Single substitutions in a nanobody designed against ribonuclease VapC

The starting design was a 119-residue nanobody (VHH), modelled with all three of its CDR loops against the bacterial ribonuclease VapC. All structures and binding effects described here were computed and would need experiments to confirm them.

Target sequence: MVWPDAREPCLLERFRAHSPLELALCSIVRAELLWGARNSRRVAENVERVRLFAEPLSSLPFDDDCAEHYSVIRADLAARGTPIGPNDTLIAAIALATNAVLVTRNQREFQRVENLQIEHW

Starting nanobody: QVQLQESGGGLVQPGGSLRLSCAASGFTIEYALMSWVRQAPGEGREWVSSIIVAVGLIYYADSVKGRFTIARDNVKNTLYLLMDSLKSDDTAVYYCARIEASRGGSDSWGQGTQVTVSS

Co-folded model of the target and the binder:
């Protein structure tokens, strides 16, 4: 599926004892996809595509636990002089807070975040 | 209403191949999280493979990697499991499922198709 005005979505993967596959879409990525849809030539169609894509997935918000992880990530990256995009920092914080593997086709910036598990797809 | 109907099971010798089909109605598999799950006699359910068709993301259980292939036909709204190099341990009822991860949602399951691998 092609995302007309957004980058390829990343997903969060968590394992359970008897169901090793749990996939989630964090609220930051949901916001990026919806913005791309509303900025497209076919707004209604593309908003519906985003909603259908998101429907079977768990949703993970940015909460106060994520804020704690965000502060550590941002401070560490700033100290090393290797900042990443602001939305990517939020996404990484959610992944760390939930002990998830970040599943992405664009791993270049995310690789700078310590302790973040990344799977390329 | 959501309906899933598996077919293509049967009796096969070790090393053989089968193709399972899952015809879906009441929803479009293109946007779904679809899975194959199997259950051997006297055992719990074992996850086999999953696909999110919209992004082309495919997962396999370690026990079937390299032997099984999940596929789909969006026009026929049908999910497939291509099974090669079958072993006796693959004997099970195979279920097709539409996974609903949202709060309050429940997964939809087919009735299953029997695969028996024996000499």
């Amino acid at each position: 599926m092609v995302w007309p005005d957004a980058r390829e979505p990343c997903l969060l993967e968590r394992f359970r004892a008897h169901s090793p596959l749990e996939l989630a879409l964090c609220s930051i990525v949901r916001a990026e996809l919806l913005w791309g849809a509303r900025n497209s030539r076919r707004v209604a169609e593309n908003v519906e595509r985003v909603r259908l894509f998101a429907e079977p997935l768990s949703s993970l918000p940015f909460d106060d636990d994520c804020a704690e992880h965000y502060s550590v990530i941002r401070a560490d990256l700033a100290a090393r002089g290797t900042p990443i995009g602001p939305n990517d920092t939020l996404i990484a914080a959610i992944a760390l807070a939930t002990n998830a593997v970040l599943v992405t086709r664009n791993q270049r910036e995310f690789q700078r975040v310590e302790n973040l598990q990344i799977e390329h797809w | 209403q959501v309906q899933l109907q598996e077919s293509g099971g049967g009796l096969v010798q070790p090393g053989g191949s089968l193709r399972l089909s899952c015809a879906a109605s009441g929803f479009t598999i293109e946007y779904a999280l679809m899975s194959w799950v199997r259950q051997a006699p006297g055992e719990g359910r074992e996850w086999v493979s999953s696909i999110i068709v919209a992004v082309g993301l495919i997962y396999y259980a370690d026990s079937v990697k390299g032997r099984f292939t999940i596929a789909r036909d969006n026009v026929k709204n049908t999910l497939y499991l291509l099974m090669d190099s079958l072993k006796s341990d693959d004997t099970a009822v195979y279920y097709c499922a539409r996974i609903e991860a949202s709060r309050g949602g429940s997964d939809s399951w087919g009735q299953g198709t029997q695969v028996t691998v024996s000499s």

CDR1 placed Tyr31 against a target helix, CDR2 covered a largely hydrophobic patch including target Leu23, Phe53 and Trp121, and CDR3 lay along target residues 55 to 58. Numbering is sequential along each chain, not by an antibody scheme, and residues belong to the nanobody unless marked as the target's. Each mutant carried one substitution and was compared with the template, the best design up to that point.

Val55Ile lengthened a CDR2 side chain that rested against target Trp3, Phe53 and Trp121. Against the target, it made for a better predicted binder and was carried forward. Isoleucine kept the same partners, and Ser102 gained a hydrogen bond to the backbone of target Glu55. The extra carbon probably filled the space among the aromatic rings more completely.

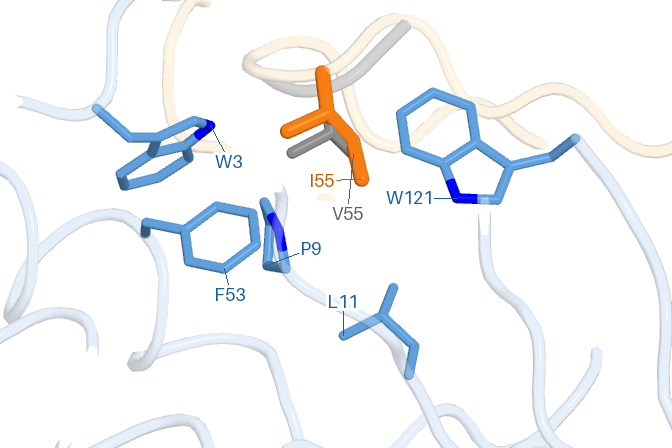
Val55Ile beside target Trp3, Phe53 and Trp121, with the old side chain in gray, the new one in orange and target residues in blue. The close-ups each come from a single predicted structure, whose polar contacts are dashed; only those that persist from model to model count as bonds in the text.

Ile99Glu put a charge on a CDR3 residue that only grazed target Pro56. In the template, it seemed inconsequential for predicted binding and was not kept. Glutamate stayed just as peripheral, which may explain the tolerance. The Ser102 hydrogen bond disappeared at no evident cost.

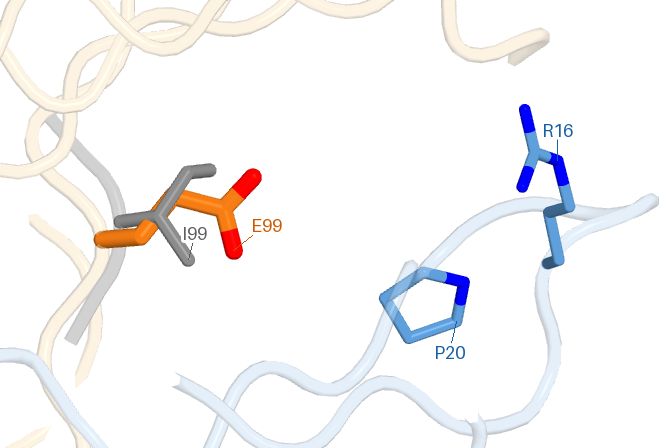
Ile99Glu with target Arg16 and Pro20.

Leu33Phe introduced a ring in CDR1, where leucine touched target Pro56. Computed affinity afterward was about the same, and leucine stayed. Phenylalanine reached target Leu23 as well as Pro56, but the added contact apparently brought no net benefit.

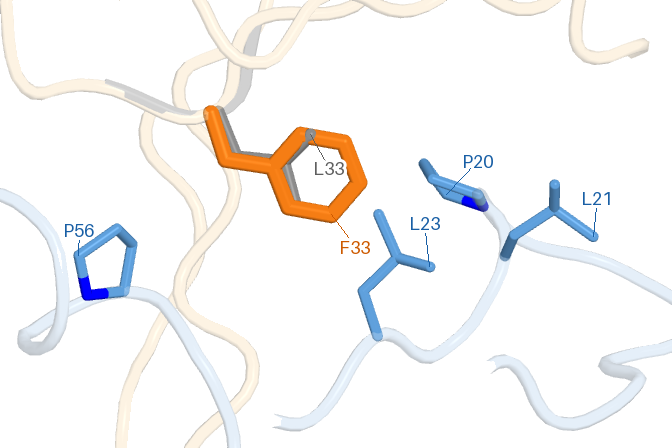
Leu33Phe with target Pro20, Leu21, Leu23 and Pro56.

Ala101Asn altered a CDR3 residue that lay against target Leu57 and Ser58 and shared a backbone hydrogen bond with target Pro56. Predicted affinity turned out higher, and this mutant became the template. Asparagine kept those interactions, met target Glu22 and hydrogen-bonded to the backbone of target Leu23, while its own backbone bonded to target Ser58. The amide probably reached polar groups that a methyl group could not satisfy.

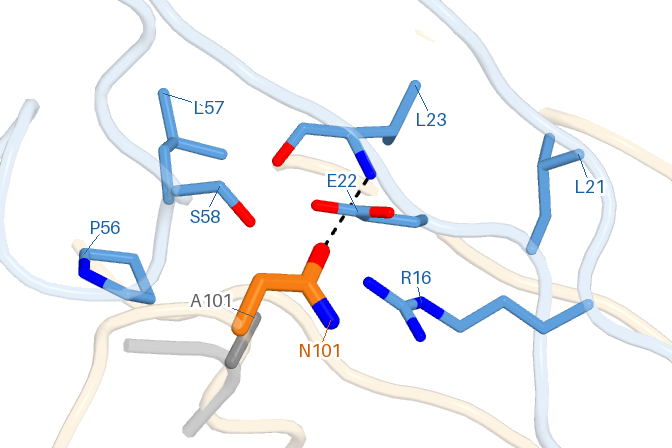
Ala101Asn with target Glu22, Leu23, Pro56, Leu57 and Ser58.

Leu57Val shortened a CDR2 side chain that sat on target Val103 and Trp121. It made for a worse binder in the model and was dropped. Valine still touched target Trp121 but no longer reached Val103, suggesting that leucine's length was needed to span the two.

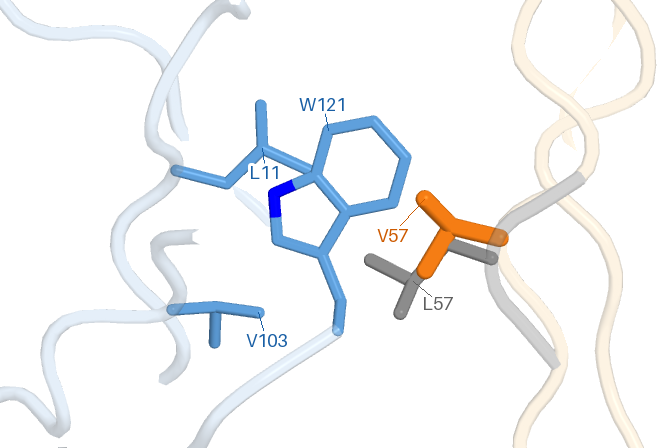
Leu57Val in the nanobody, with target Leu11, Val103 and Trp121.

Asn101Ser replaced the residue that hydrogen-bonded with target Leu23, Pro56 and Ser58. It appeared unfavorable to predicted binding, so asparagine remained. Serine kept only the backbone bond to target Pro56 and contact with target Leu57, and Ser102 lost its hydrogen bond. Polarity alone seemed insufficient, since serine, like alanine, fell short of the target strand carrying Leu23.

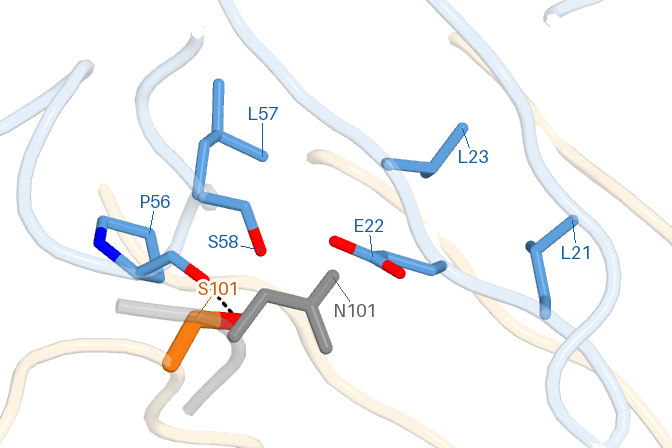
Asn101Ser with target Glu22, Leu23, Pro56, Leu57 and Ser58.

Tyr31Ile removed the CDR1 ring that lay across target Met1, Arg49, Leu52 and Phe53. Predicted affinity was sharply reduced, and tyrosine was retained. Isoleucine touched only target Leu52. Ala54 gained contact with target Met1, but Asn101 lost its links to target Glu22 and Leu23. A compact aliphatic side chain probably could not cover the helix as the broad ring had.

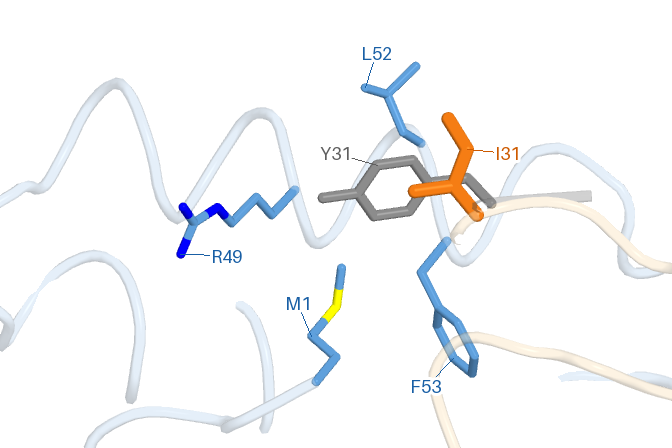
Tyr31Ile with target Met1, Arg49, Leu52 and Phe53.

Glu100Ser took away a CDR3 negative charge at the fringe of target Glu55 and Pro56. Computed affinity turned out essentially unchanged, and the template stood. Serine was equally marginal to both residues, so any repulsion between the two glutamates was probably weak.

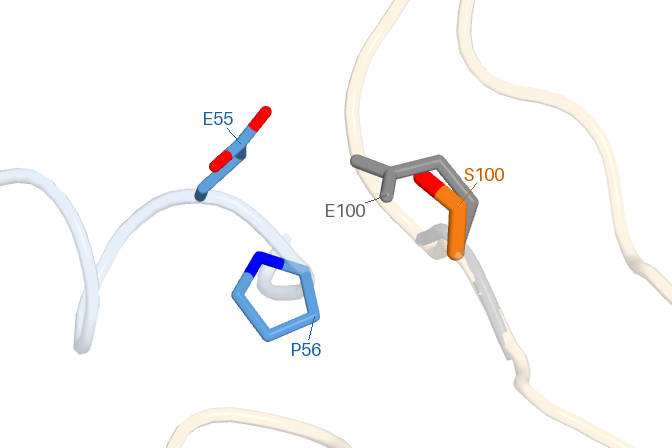
Glu100Ser with target Glu55 and Pro56.

Tyr59Ala truncated a CDR2 residue that hydrogen-bonded to target Glu13 and leaned on target Leu21 and Leu23. Against the target, it gave a worse predicted binder and was set aside. Alanine merely brushed target Leu21. Framework Trp47 picked up contact with that leucine, but Tyr31 parted from target Arg49, and nanobody Leu57 from target Val103. The loss likely reflected tyrosine's combination of a packing ring and a hydrogen-bonding hydroxyl, whose contributions this mutant did not separate.

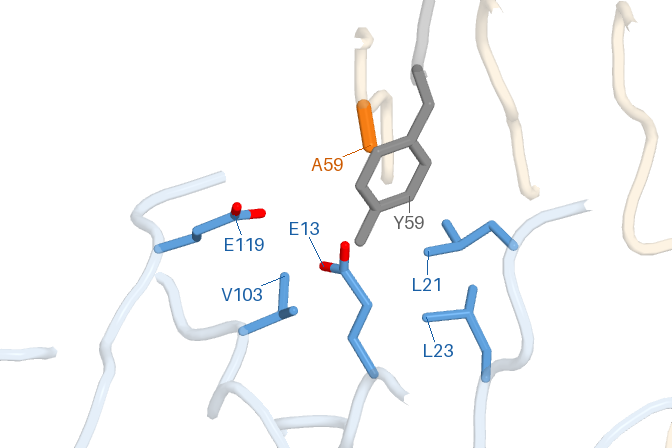
Tyr59Ala with target Glu13, Leu21, Leu23 and Val103.

Gly56Ile added a branched side chain in CDR2, where glycine had scarcely met target Trp121. It seemed strongly unfavorable to predicted binding and was not kept. The mutant could not be placed reliably on the target, so its contacts were unknown. A bulky hydrophobic group branching close to the backbone may have disturbed the loop.

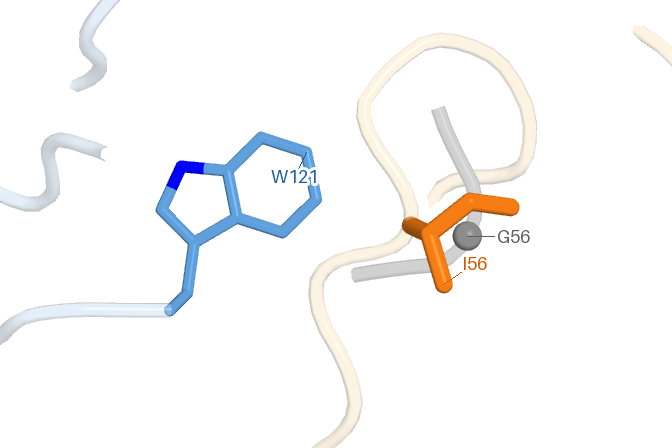
Gly56Ile laid onto the template's pose, with target Trp121.

Ile99Leu moved the branch point of a side chain lying loosely near target Pro20 and Pro56. Modelled affinity after this substitution was reduced, and isoleucine stayed. Leucine settled against target Pro20 and Ala54 against target Met1, while Asn101 lost contact with target Glu22. CDR3 may have shifted, but the contacts did not clearly explain why leucine was costly where glutamate had been tolerated.

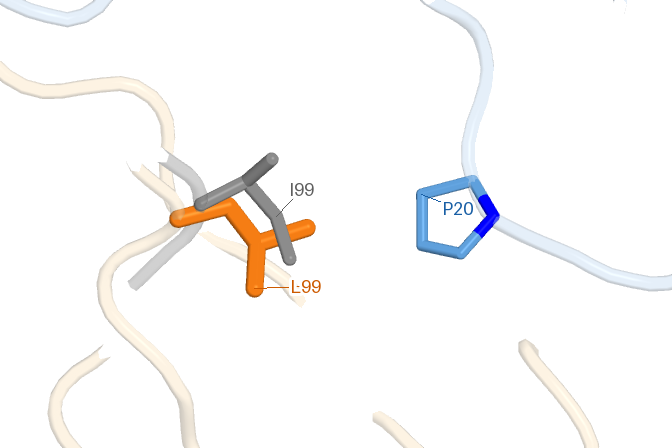
Ile99Leu with target Pro20.

Ile55His exchanged the aliphatic side chain among target Trp3, Phe53 and Trp121 for an imidazole. Predicted affinity turned out far lower, and isoleucine was retained. No dependable binding arrangement emerged. Given that valine and isoleucine were both accommodated, the rigid polar ring was probably a poor match for this hydrophobic site.

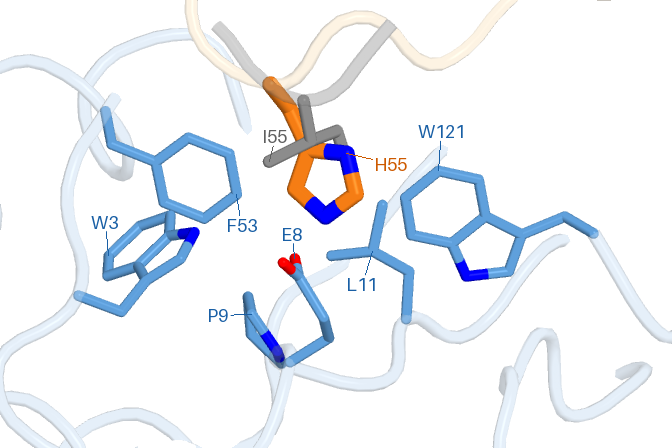
Ile55His with target Trp3, Leu11, Phe53 and Trp121.

Ser102Trp enlarged the CDR3 residue that hydrogen-bonded to the backbone of target Glu55. It made for a much worse predicted binder and was discarded. Tryptophan lay against target Ser58 instead, and Asn101 lost its contact with target Glu22 and its hydrogen bonds to target Leu23 and Pro56. The indole probably pushed the neighboring asparagine out of position.

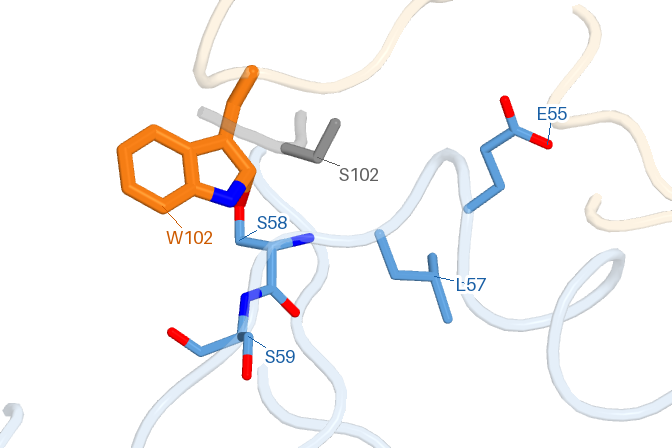
Ser102Trp with target Glu55, Leu57, Ser58 and Ser59.

Gly56Asp placed a carboxylate at the CDR2 glycine that skimmed target Trp121. It appeared favorable to predicted binding and entered the template. Aspartate made only glancing contact with target Arg105 and Trp121, and Glu100 came to rest on target Pro56. Attraction to the arginine at a distance could explain why aspartate fared so differently from isoleucine, although the direct contacts were too slight to establish this.

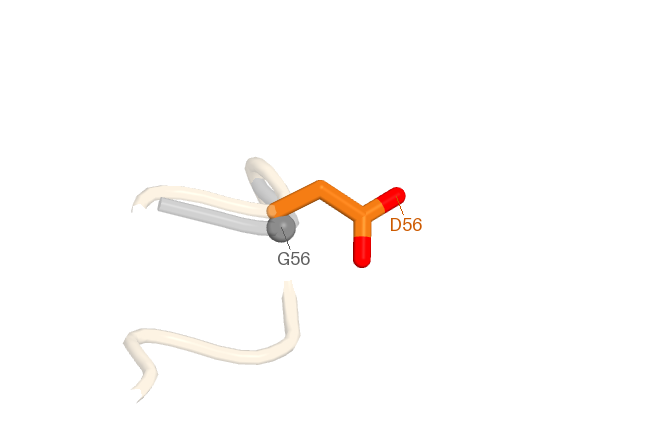
Gly56Asp, with no target residue close enough to be drawn.

Ile52Leu reshaped a CDR2 side chain that touched target Leu23 and Phe53. Computed affinity improved, and the substitution was carried forward. Leucine kept both partners and added target Leu57, while the nanobody's own Leu57 reached target Leu23. Leu33 and Glu100 drew away from target Pro56. Branching farther from the backbone probably fitted this hydrophobic patch more closely.

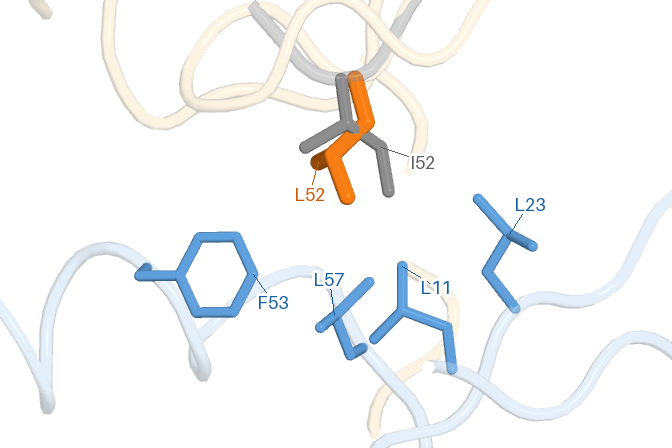
Ile52Leu with target Leu11, Leu23, Phe53 and Leu57.

Ala54Ser added a hydroxyl to a CDR2 residue that touched target Met1 and Phe53 and shared a backbone hydrogen bond with that methionine. Predicted affinity turned out about the same, and alanine stayed. Serine lost the bond and only grazed both residues, while Tyr31 and nanobody Leu52 lost contact with target Phe53. The contacts did not explain why this loosening cost so little.

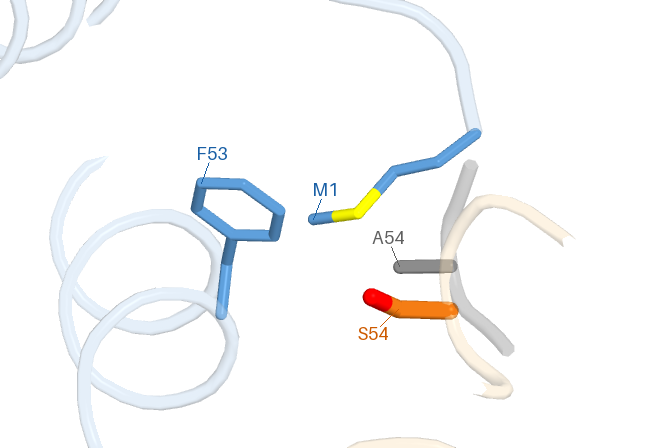
Ala54Ser with target Met1 and Phe53.

Ser102Asn put an amide at the position bonded to the backbone of target Glu55. Against the target, it made for an essentially unchanged binder in the model and was not adopted. Asparagine preserved the hydrogen bond, and Glu100 regained contact with target Pro56. Unlike tryptophan, a modest polar side chain apparently left Asn101 undisturbed.

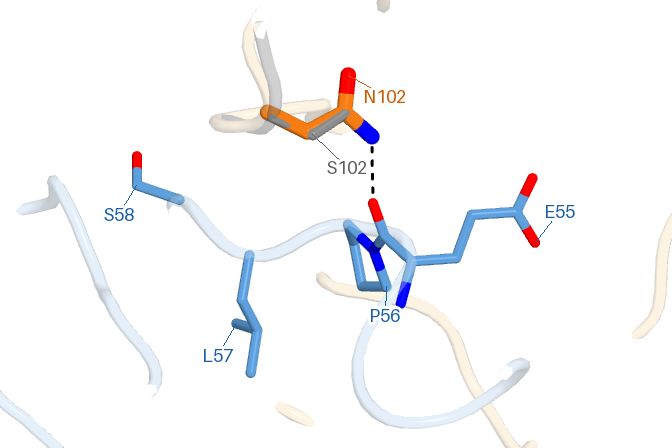
Ser102Asn with target Glu55, Pro56, Leu57 and Ser58.

Ser50Asp introduced a charge at a CDR2 position in faint contact with target Leu21. It seemed to matter little for predicted binding, and serine remained. Aspartate sat more closely against target Leu21, while Tyr59 lost contact with target Leu23, so the two changes may have offset each other.

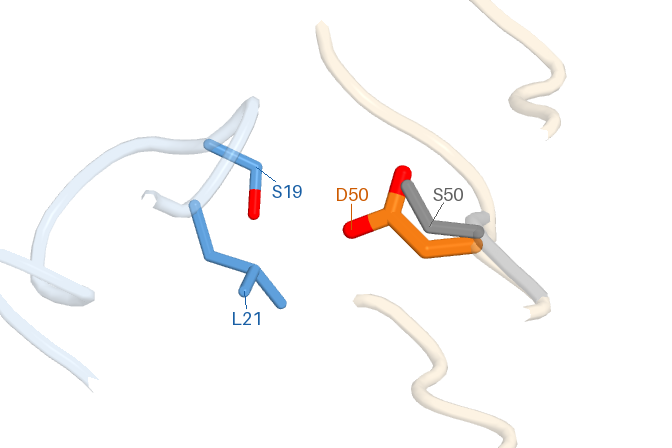
Ser50Asp with target Ser19 and Leu21.

The best design of the series carried Ile52Leu, Val55Ile, Gly56Asp and Ala101Asn. It was predicted to bind far better than the starting nanobody, and its interface was modelled with confidence.

Final nanobody: QVQLQESGGGLVQPGGSLRLSCAASGFTIEYALMSWVRQAPGEGREWVSSILVAIDLIYYADSVKGRFTIARDNVKNTLYLLMDSLKSDDTAVYYCARIENSRGGSDSWGQGTQVTVSS

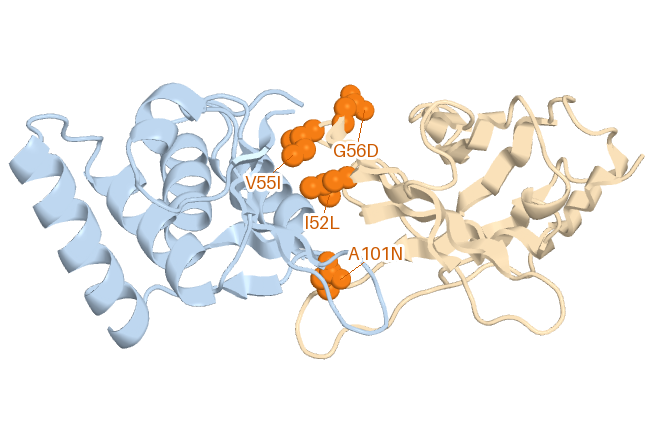
The final complex, with the target in pale blue, the nanobody in pale orange and the side chains that differ from the start as orange spheres.

Overall, the predictions favored a binder that covered the hydrophobic patch of VapC with well-fitted aliphatic side chains from CDR2. These were leucine at position 52 against target Leu23, Phe53 and Leu57, isoleucine at 55 against target Phe53 and Trp121, and leucine at 57 reaching target Val103. They also favored tyrosines at 31 and 59, which in the final model combined ring packing with hydrogen bonds to target Arg49 and Glu13, respectively. In CDR3, the preference was for asparagine at 101, bridging target Leu23 and the target segment from Pro56 to Ser58, with a small polar neighbor at 102. Aspartate was preferred at 56, possibly for its charge.

The predictions disfavored smaller side chains at nanobody positions 31, 57, 59 and 101, along with histidine at 55, isoleucine at 56, leucine at 99 and tryptophan at 102. The substitutions tried at 33, 50, 54 and 100 made little difference, even when they added contact with the target.